# Tuning a nanobody against a SUKH-3 immunity protein

The target is a SUKH-3 immunity protein from an Actinomycetes toxin-antitoxin system. The site in question spans its N-terminal segment, a patch of β-sheet, one side of a helix and a loop with both acidic and basic residues.

Target sequence: MTRAAATGYDGLSSRQPPESELRAFLRDCFALGDEELFVGHADRVTEALAAIPADARFAAFCTYREVSGHFAMAFDVGIEGRLAERVGRREFAVRLAACFATYVLYGDTEPPGLWSLIRPDGSHLLAALHEDDDRYLLDVVTAPLPDKPGVRVDESLWQVH

Starting nanobody (VHH): QLQLVESGGGLVQAGGSLRLSCTASGFSFIMGWFRQGPGKEREFVASILWIVGITYYADSVKGRFTISRDNAKNTLYLQMNSLKSEDTAVYYCAAVDVFASSAAPNPDKYDYWGKGTRVTVSS

Predicted structure:
Amino acid sequence: MTRAAATGYDGLSSRQPPESELRAFLRDCFALGDEELFVGHADRVTEALAAIPADARFAAFCTYREVSGHFAMAFDVGIEGRLAERVGRREFAVRLAACFATYVLYGDTEPPGLWSLIRPDGSHLLAALHEDDDRYLLDVVTAPLPDKPGVRVDESLWQVH
Amino acid sequence: QLQLVESGGGLVQAGGSLRLSCTASGFSFIMGWFRQGPGKEREFVASILWIVGITYYADSVKGRFTISRDNAKNTLYLQMNSLKSEDTAVYYCAAVDVFASSAAPNPDKYDYWGKGTRVTVSS
């Protein structure tokens, strides 16, 4: 049996849950024991790793940091291949969006330049994103966002994807 | 199966510089460089924790070598400056599938290896 390669699920969330809730979500989503999962703020990883046993092994490794604009948190989740085989990137985003009642944005489009945006109800939009330092703004989306009426809607983005 | 392809090796004069590249076919938690000189055991050179960019170096290369990454190209680099004859070796790119907190210098913890690229430093 060919071993699947590890992969990374990175993205943006419009809300930033407490770290303990993010940890609980990841543990449940990937069916992990506490010892198999690392969650920490990107600026404090070096300190956190220094306090961990030398032989510790993680099946999933999550870092997060604060961002601004239409999103509050950037996340990076590295996972073993066996976990990715059971929970794909889109399913992960759907679960995350539902769990925290949040928008989740991630990149998986071809050609590059558009983003997937998952709404709390699990529905999937395409989005164009403007990024300046750690400020992220939705430029255009494929369906209205009631809580973000200033964001332009253009359904034709599906056609160029 | 993660594939690793090294490039950039060659012949260089002592005091010179060379940049090695390693292109990966996918994600890895930790990537690193090891080397094996003539008649010697494979030794750790440098590694990087991919997600956060934290780097580790063997004492023998600190200040002379720089490890870096390009996420968009899934490519690991090793910039080697002030090269010495003792840097002559086959350089291997390596990657881990499972994070281990003290894996960086230990070759037994790395799951994937490239075929290597030869660096020869002449006087």

Every structure and binding outcome here comes from prediction, and none has been measured. Each step makes one mutation in the parent, meaning the best design so far. Residues are numbered sequentially along each chain, without an antibody numbering scheme.

## The helix and the N-terminal segment

Step 1 is V52→F in the binder's CDR2, and computed binding goes down. The valine sits against target V45 and T63, where the helix meets the sheet. With phenylalanine the nanobody cannot be placed reliably, so there are no new contacts to read. The ring is plausibly too large for this spot, and valine stays.

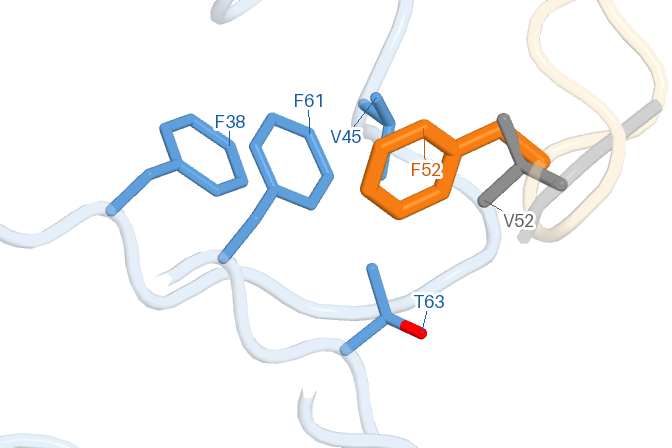
V52→F, overlaid on the parent's pose near target F38, V45, F61 and T63, with the old side chain gray, the new one orange and target residues blue. In every panel, a dashed line is a polar contact in that particular model; the text goes by what most predictions agree on, which may be fewer bonds.

Step 2, Y112→E at the end of CDR3, is predicted to diminish binding. The tyrosine only grazes target R3, A4 and A5, and an acid near that arginine looks reasonable on paper. Yet the variant has no trustworthy docked position. Such light contacts do not explain the loss, although the tyrosine may help support its own loop.

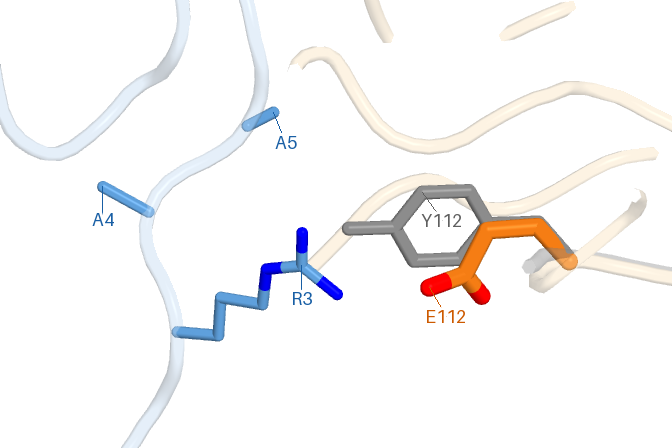
Y112→E, overlaid on the parent's pose beside target R3, A4 and A5.

With F27→L in CDR1, the step 3 variant is predicted to bind more weakly. The phenylalanine lies across target A6, T7, G8 and G78. Glycines leave the backbone exposed, offering the sort of flat surface that suits a ring. Leucine is hydrophobic but branched, so it may cover that surface poorly, and its complex is too uncertain to interpret.

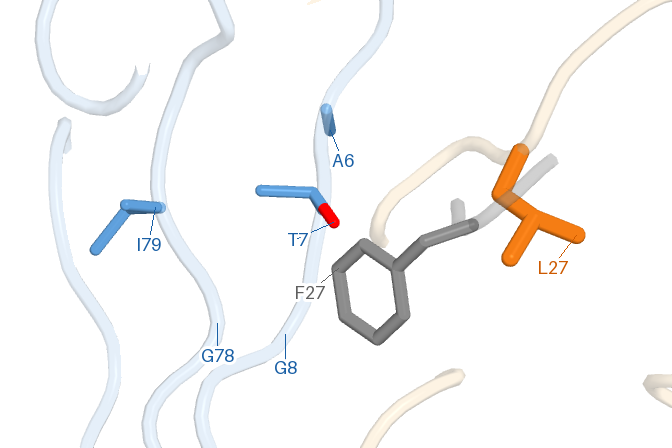
F27→L with target A6, T7, G8, G78 and I79.

Step 4 tries F27→S, and computed binding drops here too. Serine is small and polar, with little to lay over the glycine patch that the ring covers, and no dependable binding mode emerges. The starting design is still the parent.

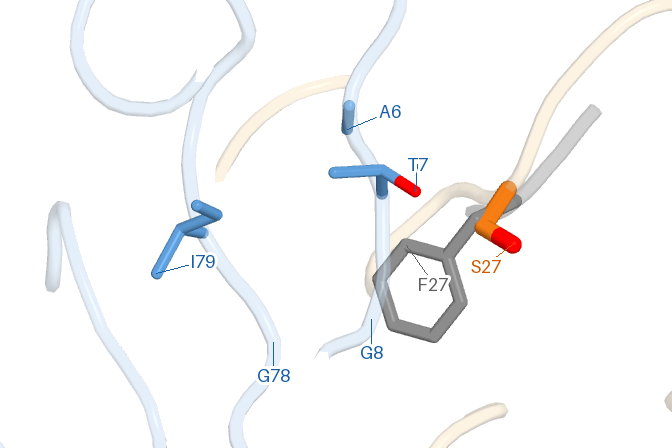
F27→S beside target A6, T7, G8, G78 and I79.

## The charged loop and the neighboring sheet

Step 5 makes A100→E in CDR3, which is predicted to boost binding greatly. The alanine hardly reaches target A56 and R57, whereas the glutamate rests against D55 and R57 in that loop. Its longer side chain probably helps through reach, since no salt bridge is modelled.

Other contacts shift as well. Binder V52 picks up target F61 as binder F29 lets go of it, binder D97 moves its packing from target R3 to A5, and binder S101 now uses its own backbone to hydrogen-bond with target A54. This variant becomes the parent.

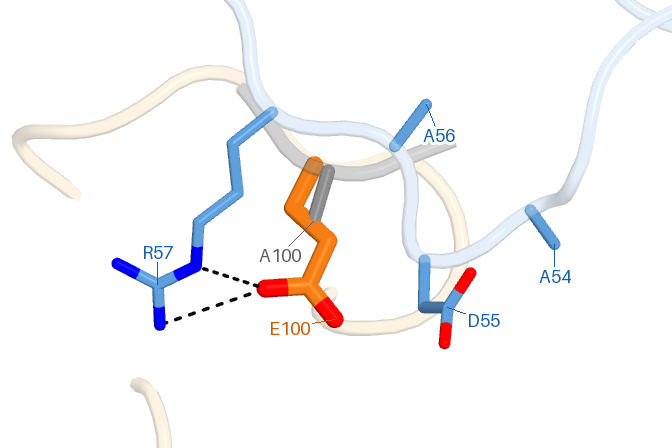
A100→E at the target loop of A54, D55, A56 and R57.

In step 6, V52→L sends computed binding sharply down. The parent's valine fits against target V45 and F61, while the leucine variant finds no convincing placement. Leucine is only one carbon larger, but it branches farther from the backbone. Together with the phenylalanine result, this suggests a tight space that suits a compact side chain.

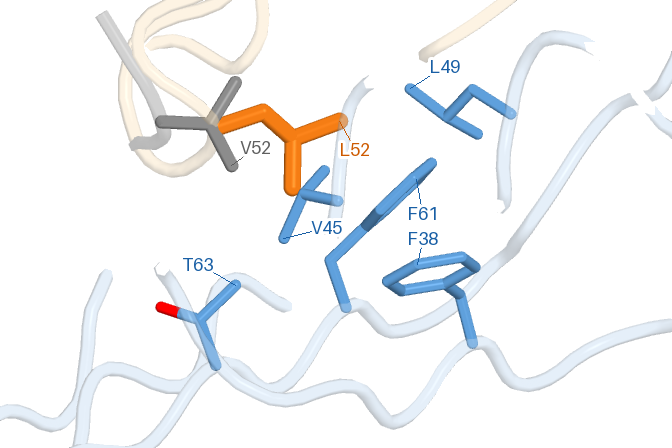
V52→L among target F38, V45, L49, F61 and T63.

Step 7, F27→W, leaves computed binding about the same. Tryptophan covers target A6, T7, G8 and G78 just as phenylalanine does. Since both rings are accepted while leucine and serine fall short, the patch appears to want an aromatic face. The larger ring brings no clear benefit, so the parent keeps F27.

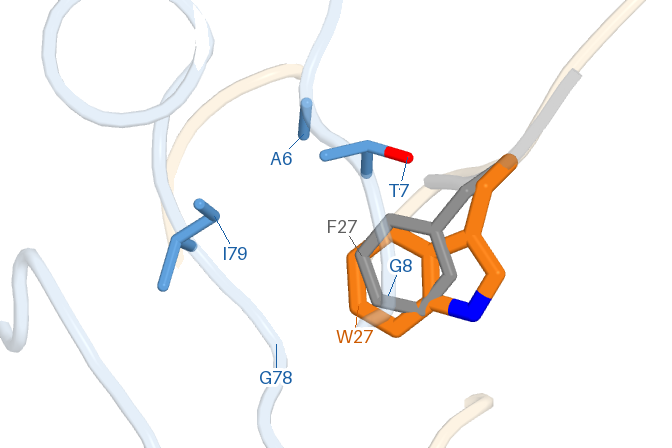
F27→W over target A6, T7, G8, G78 and I79.

Step 8 puts D97→I into CDR3, and the nanobody is predicted to bind more weakly. The aspartate touches target A5 and hydrogen-bonds to the backbone of A6. Isoleucine lies against target R3 and A5, but its side chain cannot form that bond, and binder V52 also loses contact with target F61. The added packing seems a poor trade for a polar interaction.

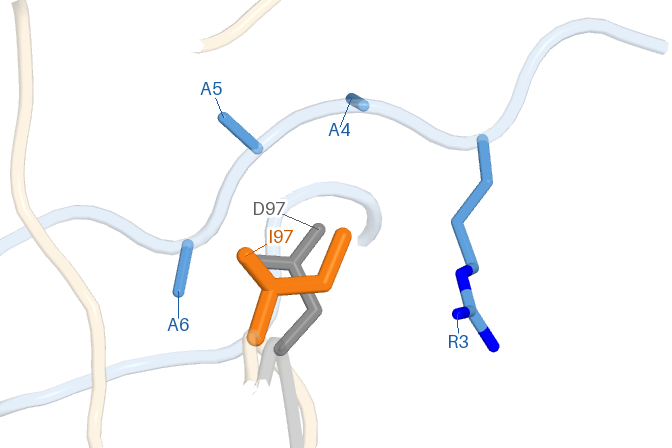
D97→I next to target R3, A4, A5 and A6.

F29→Y in CDR1, step 9, is predicted to diminish binding. Phenylalanine sits against target A6, G78, I79 and E80. Tyrosine keeps most of that packing, reaches target F61 and adds hydrogen bonds to the backbone of A59, G78, I79 and E80.

That looks richer, but the surroundings rearrange. CDR2 gains contacts with target T63 and V45, while binder V52 leaves target F61 and binder D97 loses its hold on target A5 and A6. Burying the hydroxyl and making room for it may cost more than the new bonds return.

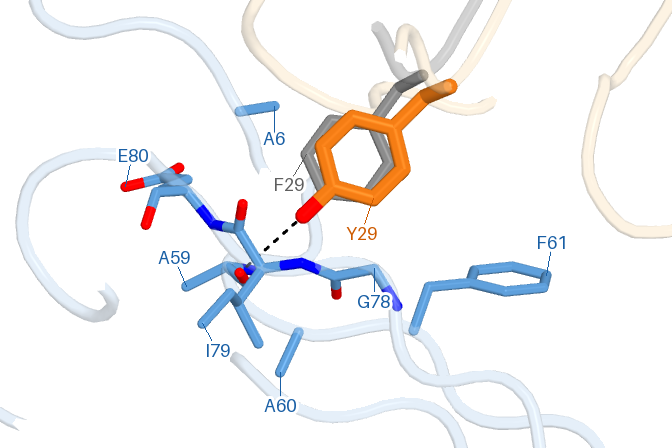
F29→Y with target A6, A59, F61, G78, I79 and E80.

## CDR3 along the target's loops

Step 10 is V98→Y, and computed binding goes up. In the parent, valine contacts target R57 alone, whereas tyrosine spans R57 and E80. A broad ring can lie along the carbon-rich stems of these long charged residues, which may account for the gain. Meanwhile binder D97 exchanges its contacts with target A5 and A6 for a salt bridge to R3. The parent now carries both Y98 and E100.

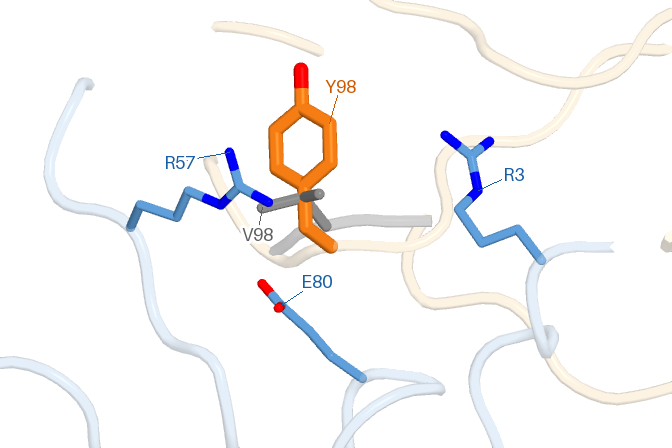
V98→Y near target R3, R57 and E80.

With S102→K in step 11, the design is predicted to bind far more weakly. Serine nestles against target A54 and hydrogen-bonds to its backbone through both main chain and hydroxyl. Lysine retains the main-chain bond and touches target A54 and D55, but forms no salt bridge with that aspartate. Losing the hydroxyl's bond is a likely cause, perhaps compounded by bulk.

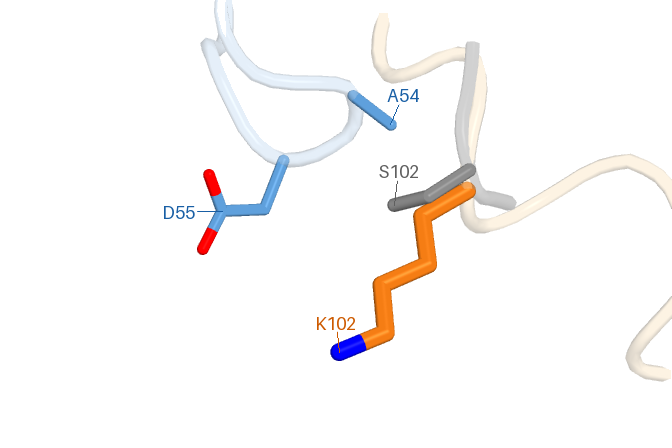
S102→K beside target A54 and D55.

Step 12, Y98→F, makes no real difference to computed binding. Phenylalanine meets the same target residues, R57 and E80. Because only the hydroxyl is removed, this points to the ring as the source of tyrosine's advantage over valine. Y98 remains in the parent.

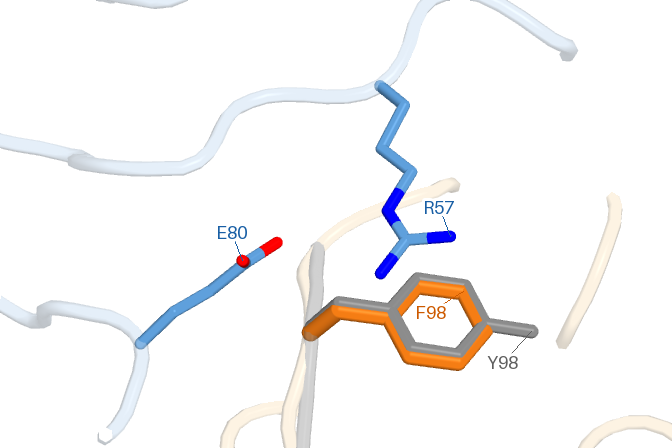
Y98→F with target R57 and E80.

Computed binding goes down when step 13 makes E100→A. In this parent the glutamate leans on target D55, and alanine merely brushes the stretch from A54 to R57. Binder S102 gains a contact with target D55, evidently without making up the difference. The reversal indicates that glutamate still contributes with Y98 present.

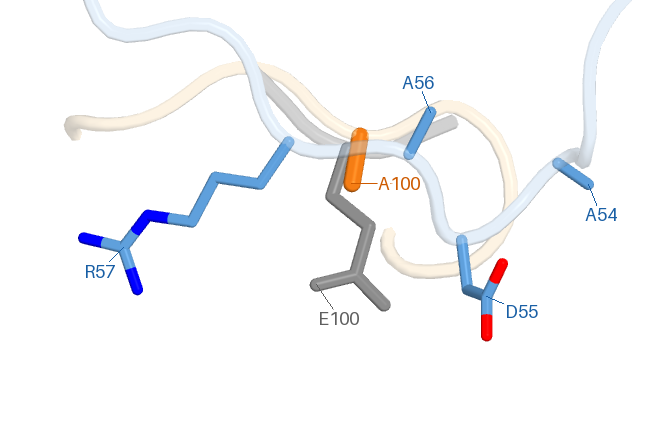
E100→A along target A54, D55, A56 and R57.

Step 14 introduces S102→I, which is predicted to diminish binding severely. Isoleucine still touches target A54, but neither the side-chain nor the main-chain hydrogen bond survives. Lysine and isoleucine differ greatly in chemistry and both fare badly, which suggests that this position depends on a small residue with a hydroxyl.

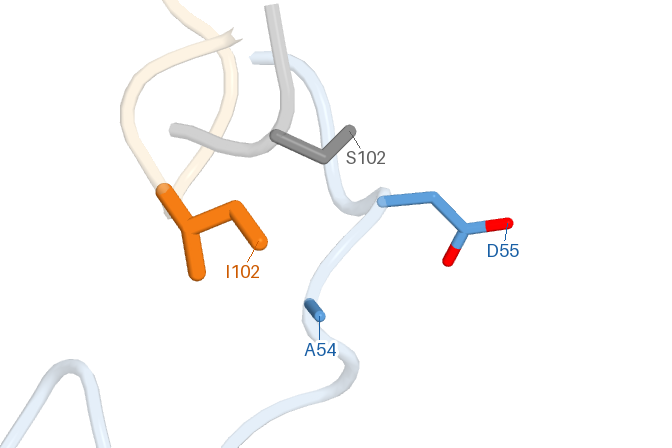
S102→I next to target A54 and D55.

In step 15, F99→Y leaves predicted binding essentially level. Either ring sits against the hydrophobic group of target L49, F58 and F61, and both residues pair their backbone with that of F58. The extra hydroxyl appears tolerated here, in contrast to the same swap at binder position 29. The parent keeps F99.

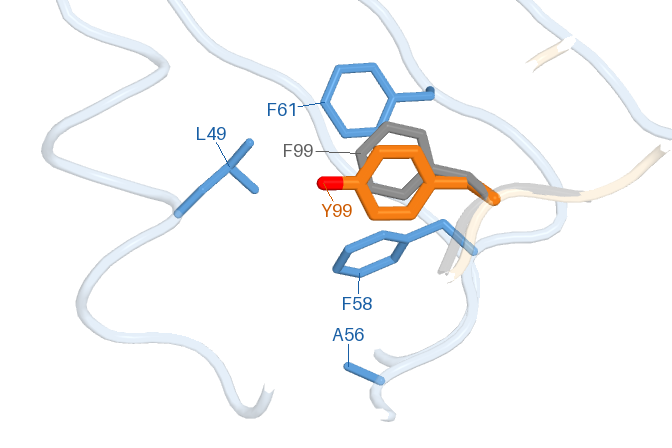
F99→Y among target L49, A56, F58 and F61.

Step 16 is E100→D, and computed binding falls steeply. The shorter acid leaves target D55 to rest against R57 and form a salt bridge with it. Despite some new packing nearby, binder D97 loses its salt bridge to target R3, and binder S101 and S102 lose part of their hydrogen bonding to target A54. A reasonable reading is that aspartate pulls CDR3 out of its preferred alignment, at a cost the new ion pair cannot cover.

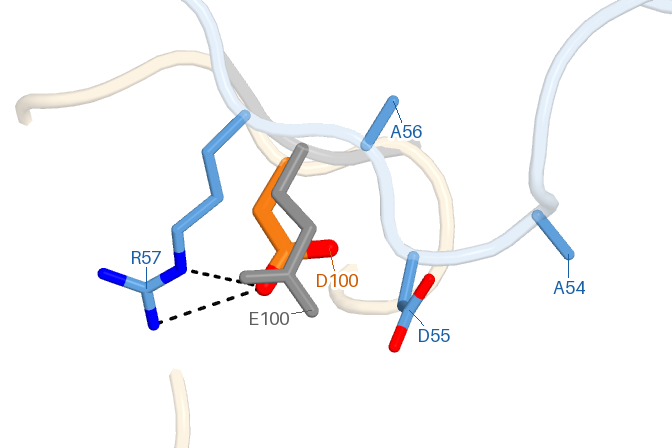
E100→D with target A54, D55, A56 and R57.

## The N-terminal arginine

After D111→Q in step 17, computed binding is about unchanged. The aspartate forms a salt bridge with target R3, while glutamine has no lasting contact with the target. That bridge seems to contribute little, possibly because binder D97 also pairs with the same arginine. The mutation is not carried forward.

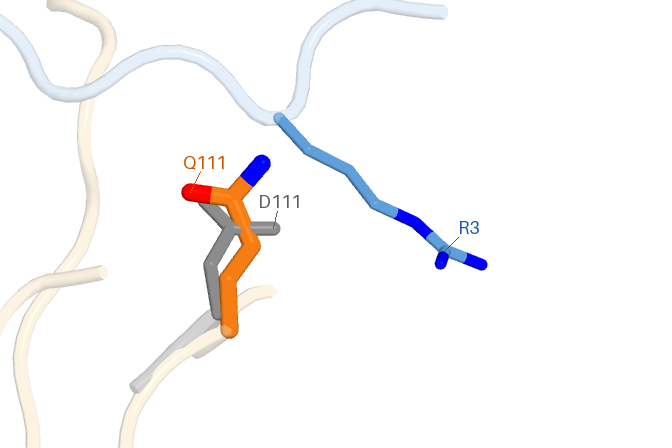
D111→Q near target R3.

## The whole interface

The best design overall is the one from step 10, which combines A100→E and V98→Y. It is predicted to bind much more tightly than the starting nanobody, with moderate confidence in the modelled interface.

Final sequence: QLQLVESGGGLVQAGGSLRLSCTASGFSFIMGWFRQGPGKEREFVASILWIVGITYYADSVKGRFTISRDNAKNTLYLQMNSLKSEDTAVYYCAAVDYFESSAAPNPDKYDYWGKGTRVTVSS

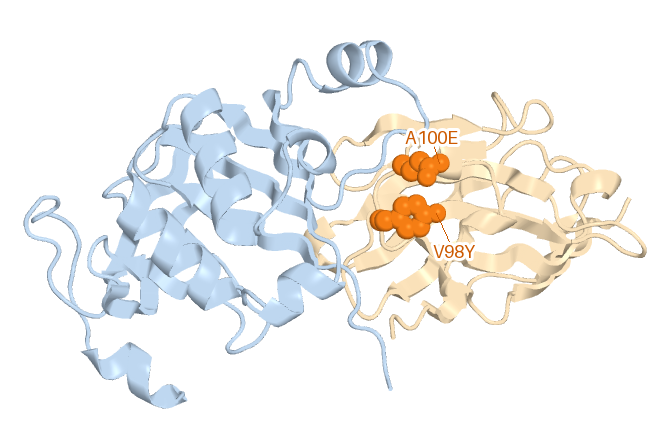
The whole final complex, with the target pale blue, the binder pale orange and the side chains that differ from the start as orange spheres.

Across the target's sheet and helix, the predictions favor hydrophobic side chains matched to the local shape. Binder position 27 wants an aromatic face, F or W, over target G8 and G78. Position 29 does better with F than Y, while position 99 accepts either against target L49, F58 and F61. Position 52 favors compact valine over leucine or phenylalanine.

Along the target's loops, they favor a ring at binder position 98 to span target R57 and E80, glutamate at binder 100 to reach target D55, and serine at binder 102 to hydrogen-bond with the backbone of target A54. Near the target's N-terminus, binder D97 and Y112 are worth keeping, whereas D111 can give way to glutamine.

The largest predicted penalties come from leucine at binder position 52, a bulky replacement for S102, and shortening E100 to aspartate. Be wary, too, of any new hydrogen bond or salt bridge that displaces its neighbors' contacts, especially those holding CDR3 against the target's backbone.